# An Antibody Fv Against an Excisionase-Family Protein: A Worked Example

## The target and its site

The target is a DNA-binding domain-containing protein of the excisionase family from *Pseudomonas abietaniphila*; the sequence used may be only one domain of it. The binder is an antibody Fv, a paired VH and VL. Every structure below, and the direction of every binding change, was computed and has not been confirmed by measurement.

Target sequence: MSQPQPVTPLALGIDDAATAIGVARSALYAIVARGEIESFKLGKRRLILVKNLDAYINRVAKEGAR

Starting binder: VH: QVQLQESGPGLVKPSETLSLTCTVSGGSISSSRVSWGWIRQPPGKGLEWIGSIVPSAYAIYNPSLKSRVTISVDTSKNQFSLKMNSMTAADTAVYYCARQVGVYDDDDDDSSQQRFDYWGQGTLVTVSS VL: QSALTQPPSVSGAPGQRVAISCTGSSAKIGAGDLVHWYQQLPRTAPKLLIYGNNKRPSGVPDRFSGSQSGTSASLVITGLQPEDEADYFCQSRVFRDIRNVFGTGTKVTVL

A model of the two together, with the target as the first chain:
Amino acid sequence: MSQPQPVTPLALGIDDAATAIGVARSALYAIVARGEIESFKLGKRRLILVKNLDAYINRVAKEGAR
Amino acid sequence: QVQLQESGPGLVKPSETLSLTCTVSGGSISSSRVSWGWIRQPPGKGLEWIGSIVPSAYAIYNPSLKSRVTISVDTSKNQFSLKMNSMTAADTAVYYCARQVGVYDDDDDDSSQQRFDYWGQGTLVTVSS
Amino acid sequence: QSALTQPPSVSGAPGQRVAISCTGSSAKIGAGDLVHWYQQLPRTAPKLLIYGNNKRPSGVPDRFSGSQSGTSASLVITGLQPEDEADYFCQSRVFRDIRNVFGTGTKVTVL
């Protein structure tokens, strides 16, 4: 009997997103407020799509490399 | 307090996949504001960060390794894992798992960098035919 | 991904002062970002020694100190002791960049 495959989430909560990019929670809200990462609400939870977090990371890495 | 322990094979054949697991004890892998990382060290050489993962399974990777590395987490077992495809002799190294501390709002500097505060003992992986 | 540059080795007699530099490959990587330092005794895992440029975890003697200026960070050991013979690595996580960079490592030899 095989175990279910873990499903990669489509979105992260704010705490995990902030941890992933190495900033405080308040700094992530500022990044979102500047429009650098899009967020959305699902019920009362604020989430960030994985694809948007990936795009932010790739943009920041490209800017740092120049 | 928090303890990490690597497990997996010490010998891998060229072109095959390395699979390692890190078991966390004395704390929860789902703790907020931490991430879980893999770091390796070829014999006699320096440390290379492979990647890190947060409890919701979002992973970030060293760009030089990204094409052949997958990091995963199993919160029910309090474990996270590394798979590295297409192993070569250059991948012979001690592999460490480590906890990376995040940033708290009540710190005096919101530009804080994440440090690795707990490390496993390391496991030597040799790539040989 | 670029490494932080450290001297390969430094040496000193017991009681002397040694300093280890850690220099970024660009001003952004080394400037404004916090630097952490790790001590690795022979055949052991690295151990956090200094974090946030200059803070010592509990249990680390005050003869170890860190600083950061411009694109460079420094670890200083005063009152060098035989047990300080180890490899030392800096690490930074660039502000707004989630990727970790370790230094090339410095072997400290006690004469």
């Amino acid at each position: 009997m095989s175990q279910p495959q873990p499903v990669t989430p489509l979105a992260l909560g704010i705490d995990d997103a902030a941890t992933a990019i190495g900033v405080a929670r308040s700094a992530l809200y500022a990044i979102v407020a500047r429009g650098e990462i899009e967020s959305f609400k699902l019920g009362k939870r604020r989430l960030i799509l994985v694809k948007n977090l990936d795009a932010y990371i790739n943009r920041v890495a490209k800017e740092g490399a120049r | 307090q928090v303890q990490l322990q690597e497990s997996g094979p010490g010998l891998v054949k060229p072109s095959e996949t390395l699979s390692l697991t890190c078991t966390v004890s004395g704390g929860s892998i789902s703790s907020s504001r931490v991430s879980w990382g893999w770091i390796r060290q070829p014999p006699g050489k320096g440390l290379e960060w492979i990647g890190s993962i947060v409890p919701s399974a979002y992973a970030i990777y060293n760009p030089s390794l990204k094409s052949r590395v997958t990091i995963s987490v199993d919160t029910s077992k309090n474990q996270f894992s590394l798979k590295m495809n297409s192993m070569t002799a250059a991948d012979t190294a001690v592999y460490y798992c480590a906890r990376q501390v995040g940033v708290y709002d009540d710190d005096d500097d919101d530009s804080s960098q994440q440090r690795f505060d707990y490390w496993g003992q390391g496991t030597l992986v040799t790539v040989s035919s | 991904q670029s490494a932080l540059t450290q001297p390969p080795s430094v040496s000193g007699a017991p009681g002397q002062r040694v300093a280890i530099s850690c220099t970024g490959s660009s001003a952004k990587i080394g400037a404004g970002d916090l630097v952490h330092w790790y001590q690795q005794l022979p055949r052991t895992a690295p151990k956090l020694l200094i974090y946030g440029n200059n803070k010592r975890p509990s249990g680390v003697p005050d003869r170890f100190s860190g600083s950061q200026s411009g694109t460079s960070a420094s670890l200083v050991i005063t009152g060098l002791q035989p047990e300080d013979e180890a490899d030392y690595f800096c690490q930074s996580r660039v502000f707004r960049d989630i990727r970790n960079v370790f230094g090339t490592g410095t072997k400290v030899t006690v004469l």

Residues are numbered sequentially along each chain as shown, not by an antibody scheme. Binder residues carry the prefix H: or L:, and target residues carry none.

The site is mostly helical. One helical stretch offers Asp16, Thr19, Ala20 and Ile21, and another, near the C-terminus, offers Val50, Asp54, Ile57 and Val60. Between them in sequence lies a loop, Gly22 to Ala24, followed by Arg25 and Ser26. In the starting model, CDR-H2 covered the first stretch through H:Val54 and H:Ser56, while H:Tyr58 reached across to Asp54. CDR-H3 sat over the loop and Ser26, and CDR-L3 touched Ile21, Ile57 and Val60.

## CDR-H2 on the first helix

Round 1 combined H:S56A, H:Q114F and L:R93K. The set was predicted to impair binding. H:Ser56 had hydrogen-bonded to Asp16 through both its backbone and its side chain, whereas H:Gln114 and L:Arg93 made only marginal contacts around Gly22. The variant's placement could not be modelled reliably. Alanine offers neither a hydrogen-bonding side chain nor much surface, which may have contributed. The starting design remained the working design.

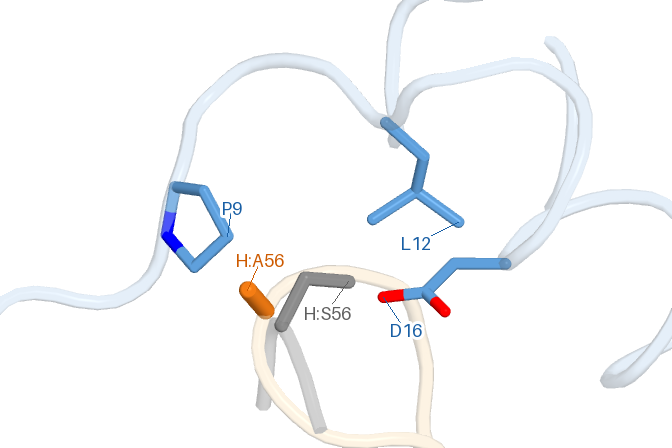
H:S56A near target residues Pro9, Leu12 and Asp16, with the old side chain in gray, the new one in orange and the target in blue. Dashes in these pictures mark polar contacts in a single prediction; the text follows the consensus of the predictions, so the two can differ.

Round 2 paired H:V54G with L:D97L. Here too the outcome was a predicted loss, and the pair was dropped. H:Val54 had rested against Asp16, Thr19 and Ala20; L:Asp97 had no lasting contact with the target. Glycine has no side chain to cover that patch, a likely part of the reason, though the two changes were not separated.

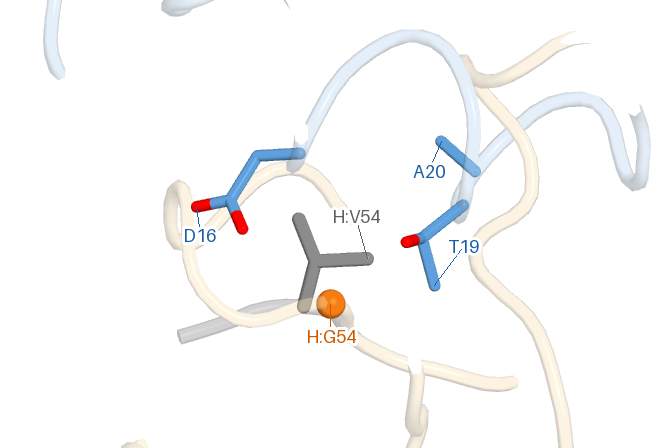
H:V54G beside target residues Asp16, Thr19 and Ala20.

Round 3 tried H:Y58F together with L:R93F. Binding was predicted to be impaired, so the working design stood. H:Tyr58 had nestled among Leu12, Ala20, Val50, Leu53, Asp54 and Ile57 and hydrogen-bonded to Asp54. Phenylalanine keeps the ring but loses the hydroxyl, so the missing hydrogen bond is a plausible cause. L:Arg93 had only grazed the target.

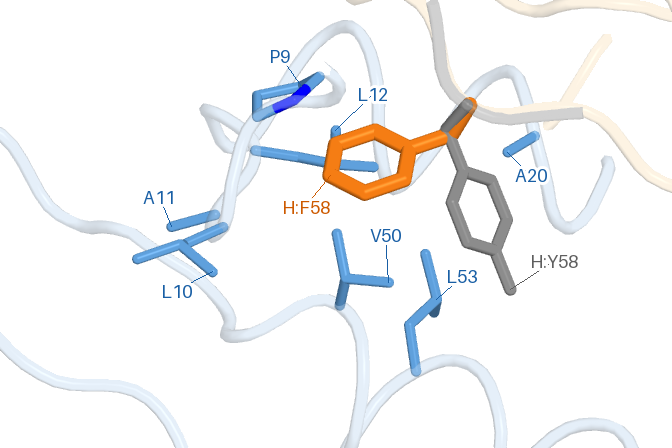
H:Y58F among target residues Pro9, Leu10, Ala11, Leu12, Ala20, Val50 and Leu53.

Round 4 brought in H:S35N, H:V54Y and H:Q114H. This set also gave a predicted loss and was not kept. H:Ser35 had lightly touched Thr19, H:Gln114 had lightly touched Gly22, and H:Val54 held the firmer contacts already described. Tyrosine is much larger than valine and may have been too bulky for this spot, but the model gave no dependable view of the new contacts.

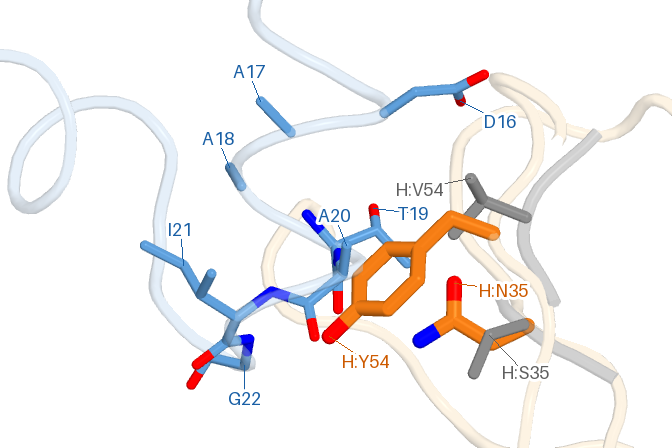
H:V54Y and H:S35N near target residues Asp16, Ala17, Ala18, Thr19, Ala20, Ile21 and Gly22.

## Where CDR-H1 meets CDR-H2

Round 5 made three changes: H:S35K, H:V54I and L:R93F. Together they were predicted to improve binding, and they became the working design. H:Lys35 now lay against Thr19 and Ala20, its side chain hydrogen-bonding to the backbone of Ala20. H:Ile54 kept valine's contacts and added Leu12, and L:Phe93 settled on Gly22. The whole pose shifted, bringing H:Ile60 onto Ala20, Ile21 and Ile57. In exchange, H:Ser56 lost its backbone hydrogen bond to Asp16, and H:Asp105 lost its bond to the backbone of Ser26. Added nonpolar surface probably helped, but the credit is shared.

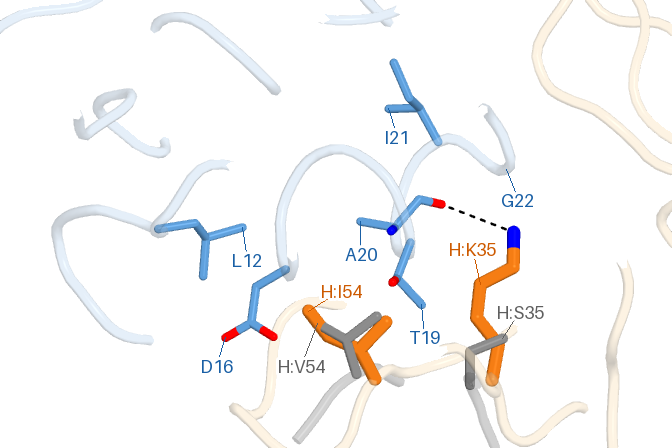
H:V54I and H:S35K with target residues Leu12, Asp16, Thr19, Ala20, Ile21 and Gly22.

Round 6 tested H:S56M, H:R115K and L:N54S on that design. A large predicted loss followed, and none was carried forward. H:Ser56 still hydrogen-bonded to Asp16 through its side chain, which methionine cannot do. Neither H:Arg115 nor L:Asn54 had a steady target contact. One lost hydrogen bond seems a thin explanation for so large a drop, and the contacts supply no better one.

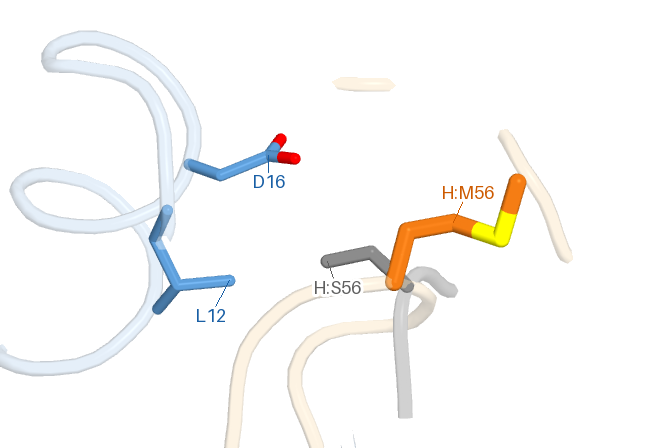
H:S56M beside target residues Leu12 and Asp16.

Round 7 joined H:I54Y to L:D97Y. Binding was predicted to be strongly impaired, and the working design was unchanged. H:Ile54 had been in contact with Leu12, Asp16, Thr19 and Ala20, and L:Asp97 with Gly64. Tyrosine had now appeared at H:54 in two losing sets, consistent with a position that tolerates a branched aliphatic side chain better than a large aromatic one. L:D97Y could share the blame.

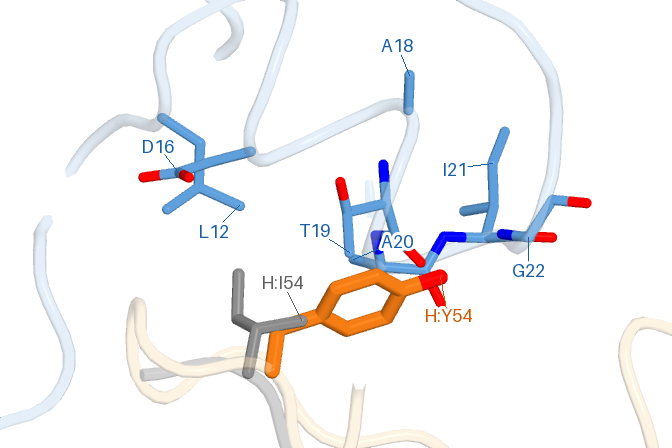
H:I54Y near target residues Leu12, Asp16, Ala18, Thr19, Ala20, Ile21 and Gly22.

Round 8 returned to H:S56M, now with H:A57G and H:S111Y. This time the result was a predicted gain, and all three changes were kept. H:Met56 gave up the hydrogen bond but lay against Asp16. H:Gly57, like the alanine before it, only skimmed the target near Pro9. H:Tyr111 gained a contact with Ala27, and the side chain of H:Asp106 formed a hydrogen bond to the backbone of Ser26. The extra contact surface may have outweighed the lost bond. Methionine at H:56 was therefore not enough by itself to account for round 6.

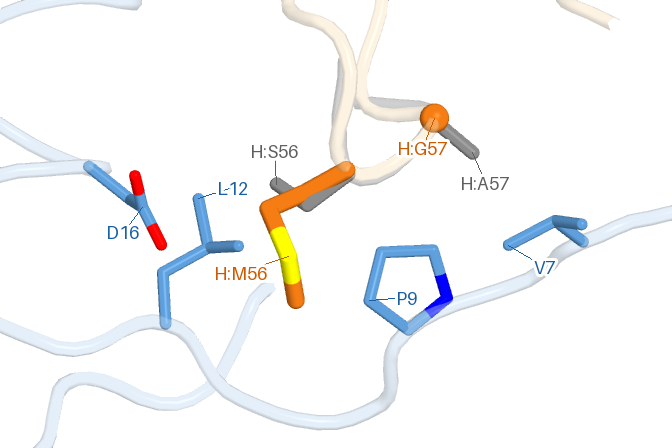
H:S56M and H:A57G with target residues Val7, Pro9, Leu12 and Asp16.

## CDR-L3 on the C-terminal helix

Round 9 made a single change, L:R96I. It was predicted to impair binding and was set aside. L:Arg96 had lightly touched Val60 and Glu63; isoleucine kept only the Val60 contact. Losing a positive charge near the acidic Glu63 is the likely reason, and with no other change present the effect belongs to this position.

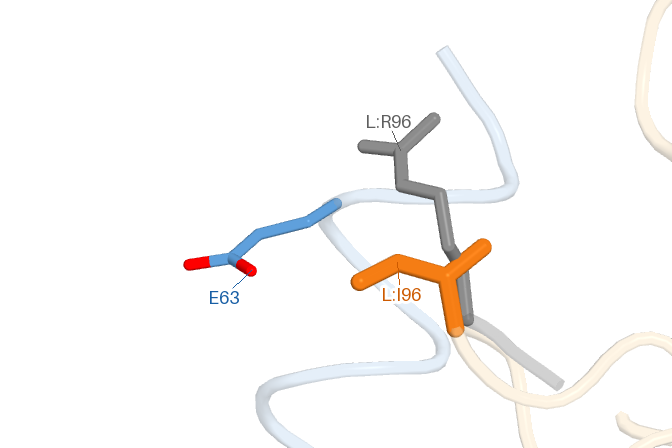
L:R96I beside target residue Glu63.

Round 10 combined H:D109S and L:D97P. The pair was predicted to improve binding and entered the working design. L:Pro97 touched Ala61 as well as Gly64, and H:Ser109 made faint contact with Ala24 and Ala27. Nearby, L:Phe95 reached Tyr56, while L:Arg96 lay on Val60 and formed a salt bridge with Glu63. Some contacts went: H:Lys66 to Asn58, H:Asp106 to the Ser26 backbone, and H:Tyr111 to Ala27. A nonpolar proline probably suits Ala61 better than a charged aspartate, although H:D109S may also have mattered.

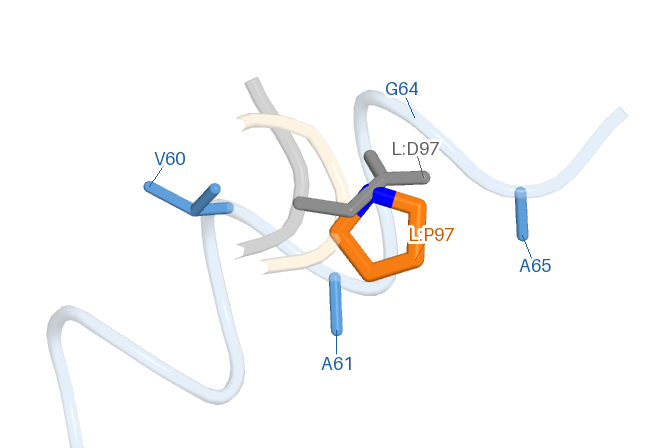
L:D97P near target residues Val60, Ala61, Gly64 and Ala65.

## CDR-H3 and its neighbours

Round 11 changed only H:R115K. It brought a predicted gain and was kept. Yet neither arginine nor lysine had a steady target contact here, and the model even lost the hydrogen bond from H:Lys35 to the Ala20 backbone and the contact between H:Gln114 and Gly22. The contacts do not explain this improvement.

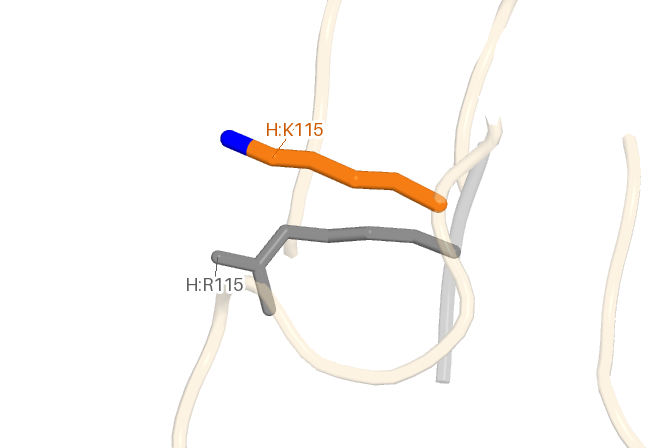
H:R115K, with no target residue close enough to be drawn.

Round 12 put together H:M56S, H:G57A and H:D106E. The combination was predicted to impair binding, leaving the working design in place. H:Met56 had covered Leu12 and Asp16; serine recovered a hydrogen bond to Asp16 but not that coverage. H:Asp106 had formed a salt bridge with Arg25 and a backbone hydrogen bond to Ser26, and glutamate held neither. Glutamate has the same charge but a longer side chain, so length may matter at H:106. Position H:57 remained a marginal contact.

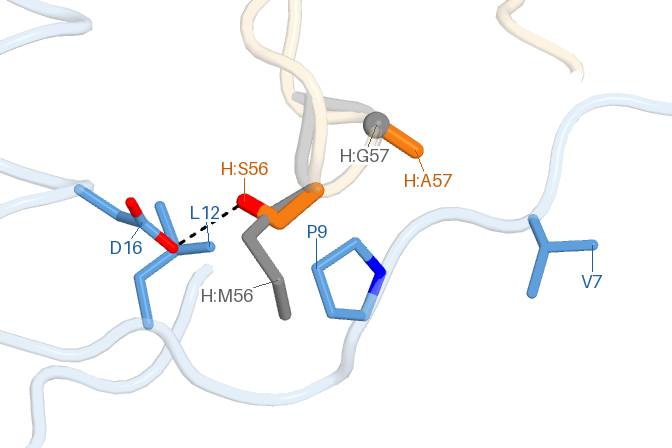
H:M56S and H:G57A with target residues Val7, Pro9, Leu12 and Asp16.

Round 13 introduced H:I54F, H:I60L and L:P97L. The prediction was a large loss, and the set was rejected. The residues replaced had touched the first helix, Ile57 and Ala61 respectively. Phenylalanine, like tyrosine, is a bulky aromatic, which may again have been poorly suited to H:54. No reliable pose was available to apportion the damage.

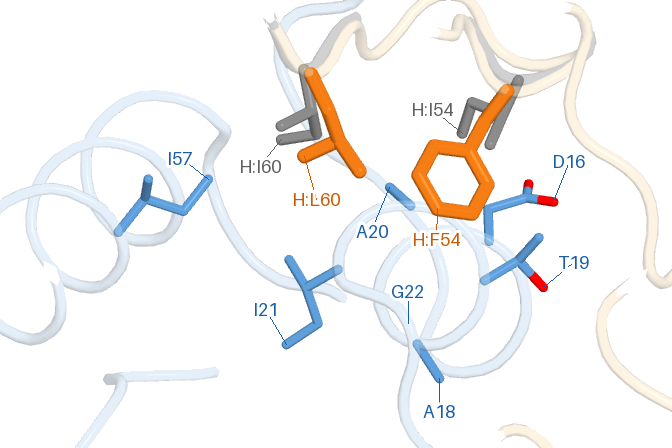
H:I54F and H:I60L near target residues Asp16, Ala18, Thr19, Ala20, Ile21, Gly22 and Ile57.

Round 14 joined H:D107G to L:P97Y. Binding was predicted to be impaired, and the changes were not adopted. L:Tyr97 traded Ala61 for Glu63 and Gly64, and H:Gly107 lost a faint contact with Ala24. The pose shifted: hydrogen bonds returned from H:Lys35 to the Ala20 backbone and from H:Lys66 to Asn58, and H:Gln114 regained Gly22. However, H:Val103 left Val23 and Ala24, and H:Ile60 left Ile57. The lost nonpolar contacts may have cost more than the regained polar ones repaid.

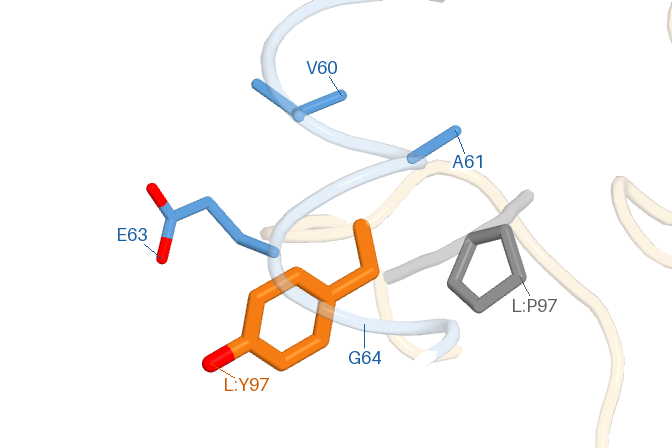
L:P97Y beside target residues Val60, Ala61, Glu63 and Gly64.

## The edges: CDR-H1, CDR-H3 and CDR-L3

Round 15 tested H:R33Q alone. A large predicted loss resulted, and arginine stayed. This is surprising, because H:Arg33 sat close to Arg25, a residue of like charge, and glutamine relieved that while lightly touching Thr19. The only contact lost was H:Ile60 on Ile57, which hardly accounts for the size of the effect.

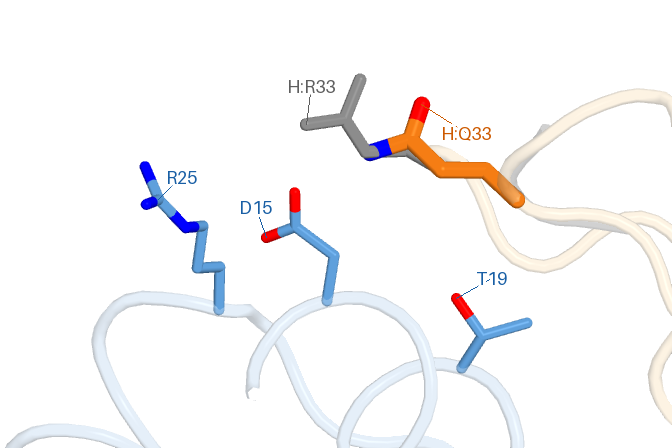
H:R33Q near target residues Asp15, Thr19 and Arg25.

Round 16 paired H:D106N with L:I98Y. Binding was predicted to be strongly impaired, so neither change was kept. L:Tyr98 actually gained contacts, including a hydrogen bond to the Ile21 backbone. H:Asn106, by contrast, lost the salt bridge with Arg25 and every steady contact, and H:Tyr58 and H:Ile60 both left Ile57. Removing the negative charge opposite Arg25 is a likely contributor.

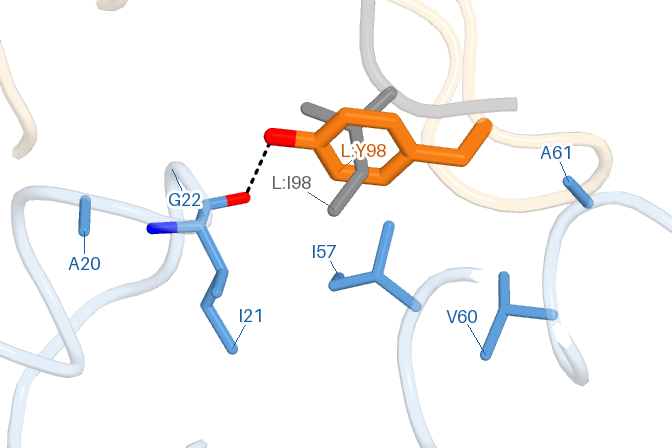
L:I98Y with target residues Ala20, Ile21, Gly22, Ile57, Val60 and Ala61.

The best design overall was therefore the one reached in round 11, with a large predicted gain over the start.

Final binder: VH: QVQLQESGPGLVKPSETLSLTCTVSGGSISSSRVKWGWIRQPPGKGLEWIGSIIPMGYAIYNPSLKSRVTISVDTSKNQFSLKMNSMTAADTAVYYCARQVGVYDDDDSDYSQQKFDYWGQGTLVTVSS VL: QSALTQPPSVSGAPGQRVAISCTGSSAKIGAGDLVHWYQQLPRTAPKLLIYGNNKRPSGVPDRFSGSQSGTSASLVITGLQPEDEADYFCQSFVFRPIRNVFGTGTKVTVL

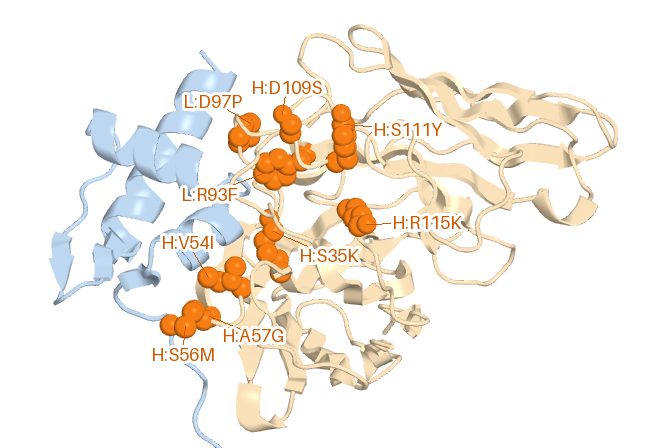
The whole final complex, with the target in pale blue, the binder in pale orange and the side chains that differ from the start as orange spheres.

## What this target wants from a binder

The predictions favor a mostly nonpolar CDR-H2 on the first helix. At H:54 they favor isoleucine; glycine, tyrosine and phenylalanine all appeared in losing sets, though never alone. At H:56, methionine's coverage of Leu12 and Asp16 seems preferable to alanine or serine, with the caution that methionine also appeared in one losing set. H:Tyr58 is best kept: its hydroxyl bonds to Asp54, and the L:R93F change that accompanied its one failed replacement later featured in a gain.

Around this core, the predictions favor charges that answer the target's own. L:Arg96 opposite Glu63 has the clearest support, since it was tested alone. H:Asp106 opposite Arg25 looks similarly valuable, as neither glutamate nor asparagine held its contacts, though both came with other changes. At L:97, compact proline against Ala61 looks better than leucine or tyrosine. H:Lys35 on Ala20 and L:Phe93 on Gly22 arrived in a winning set, so their individual worth is unsettled.

What to avoid, on these predictions, is a large aromatic at H:54, loss of charge at L:96 or H:106, and replacement of H:Arg33 merely because it sits near Arg25. That arginine, like lysine at H:115, is a reminder that a contact list does not capture everything the predictions respond to.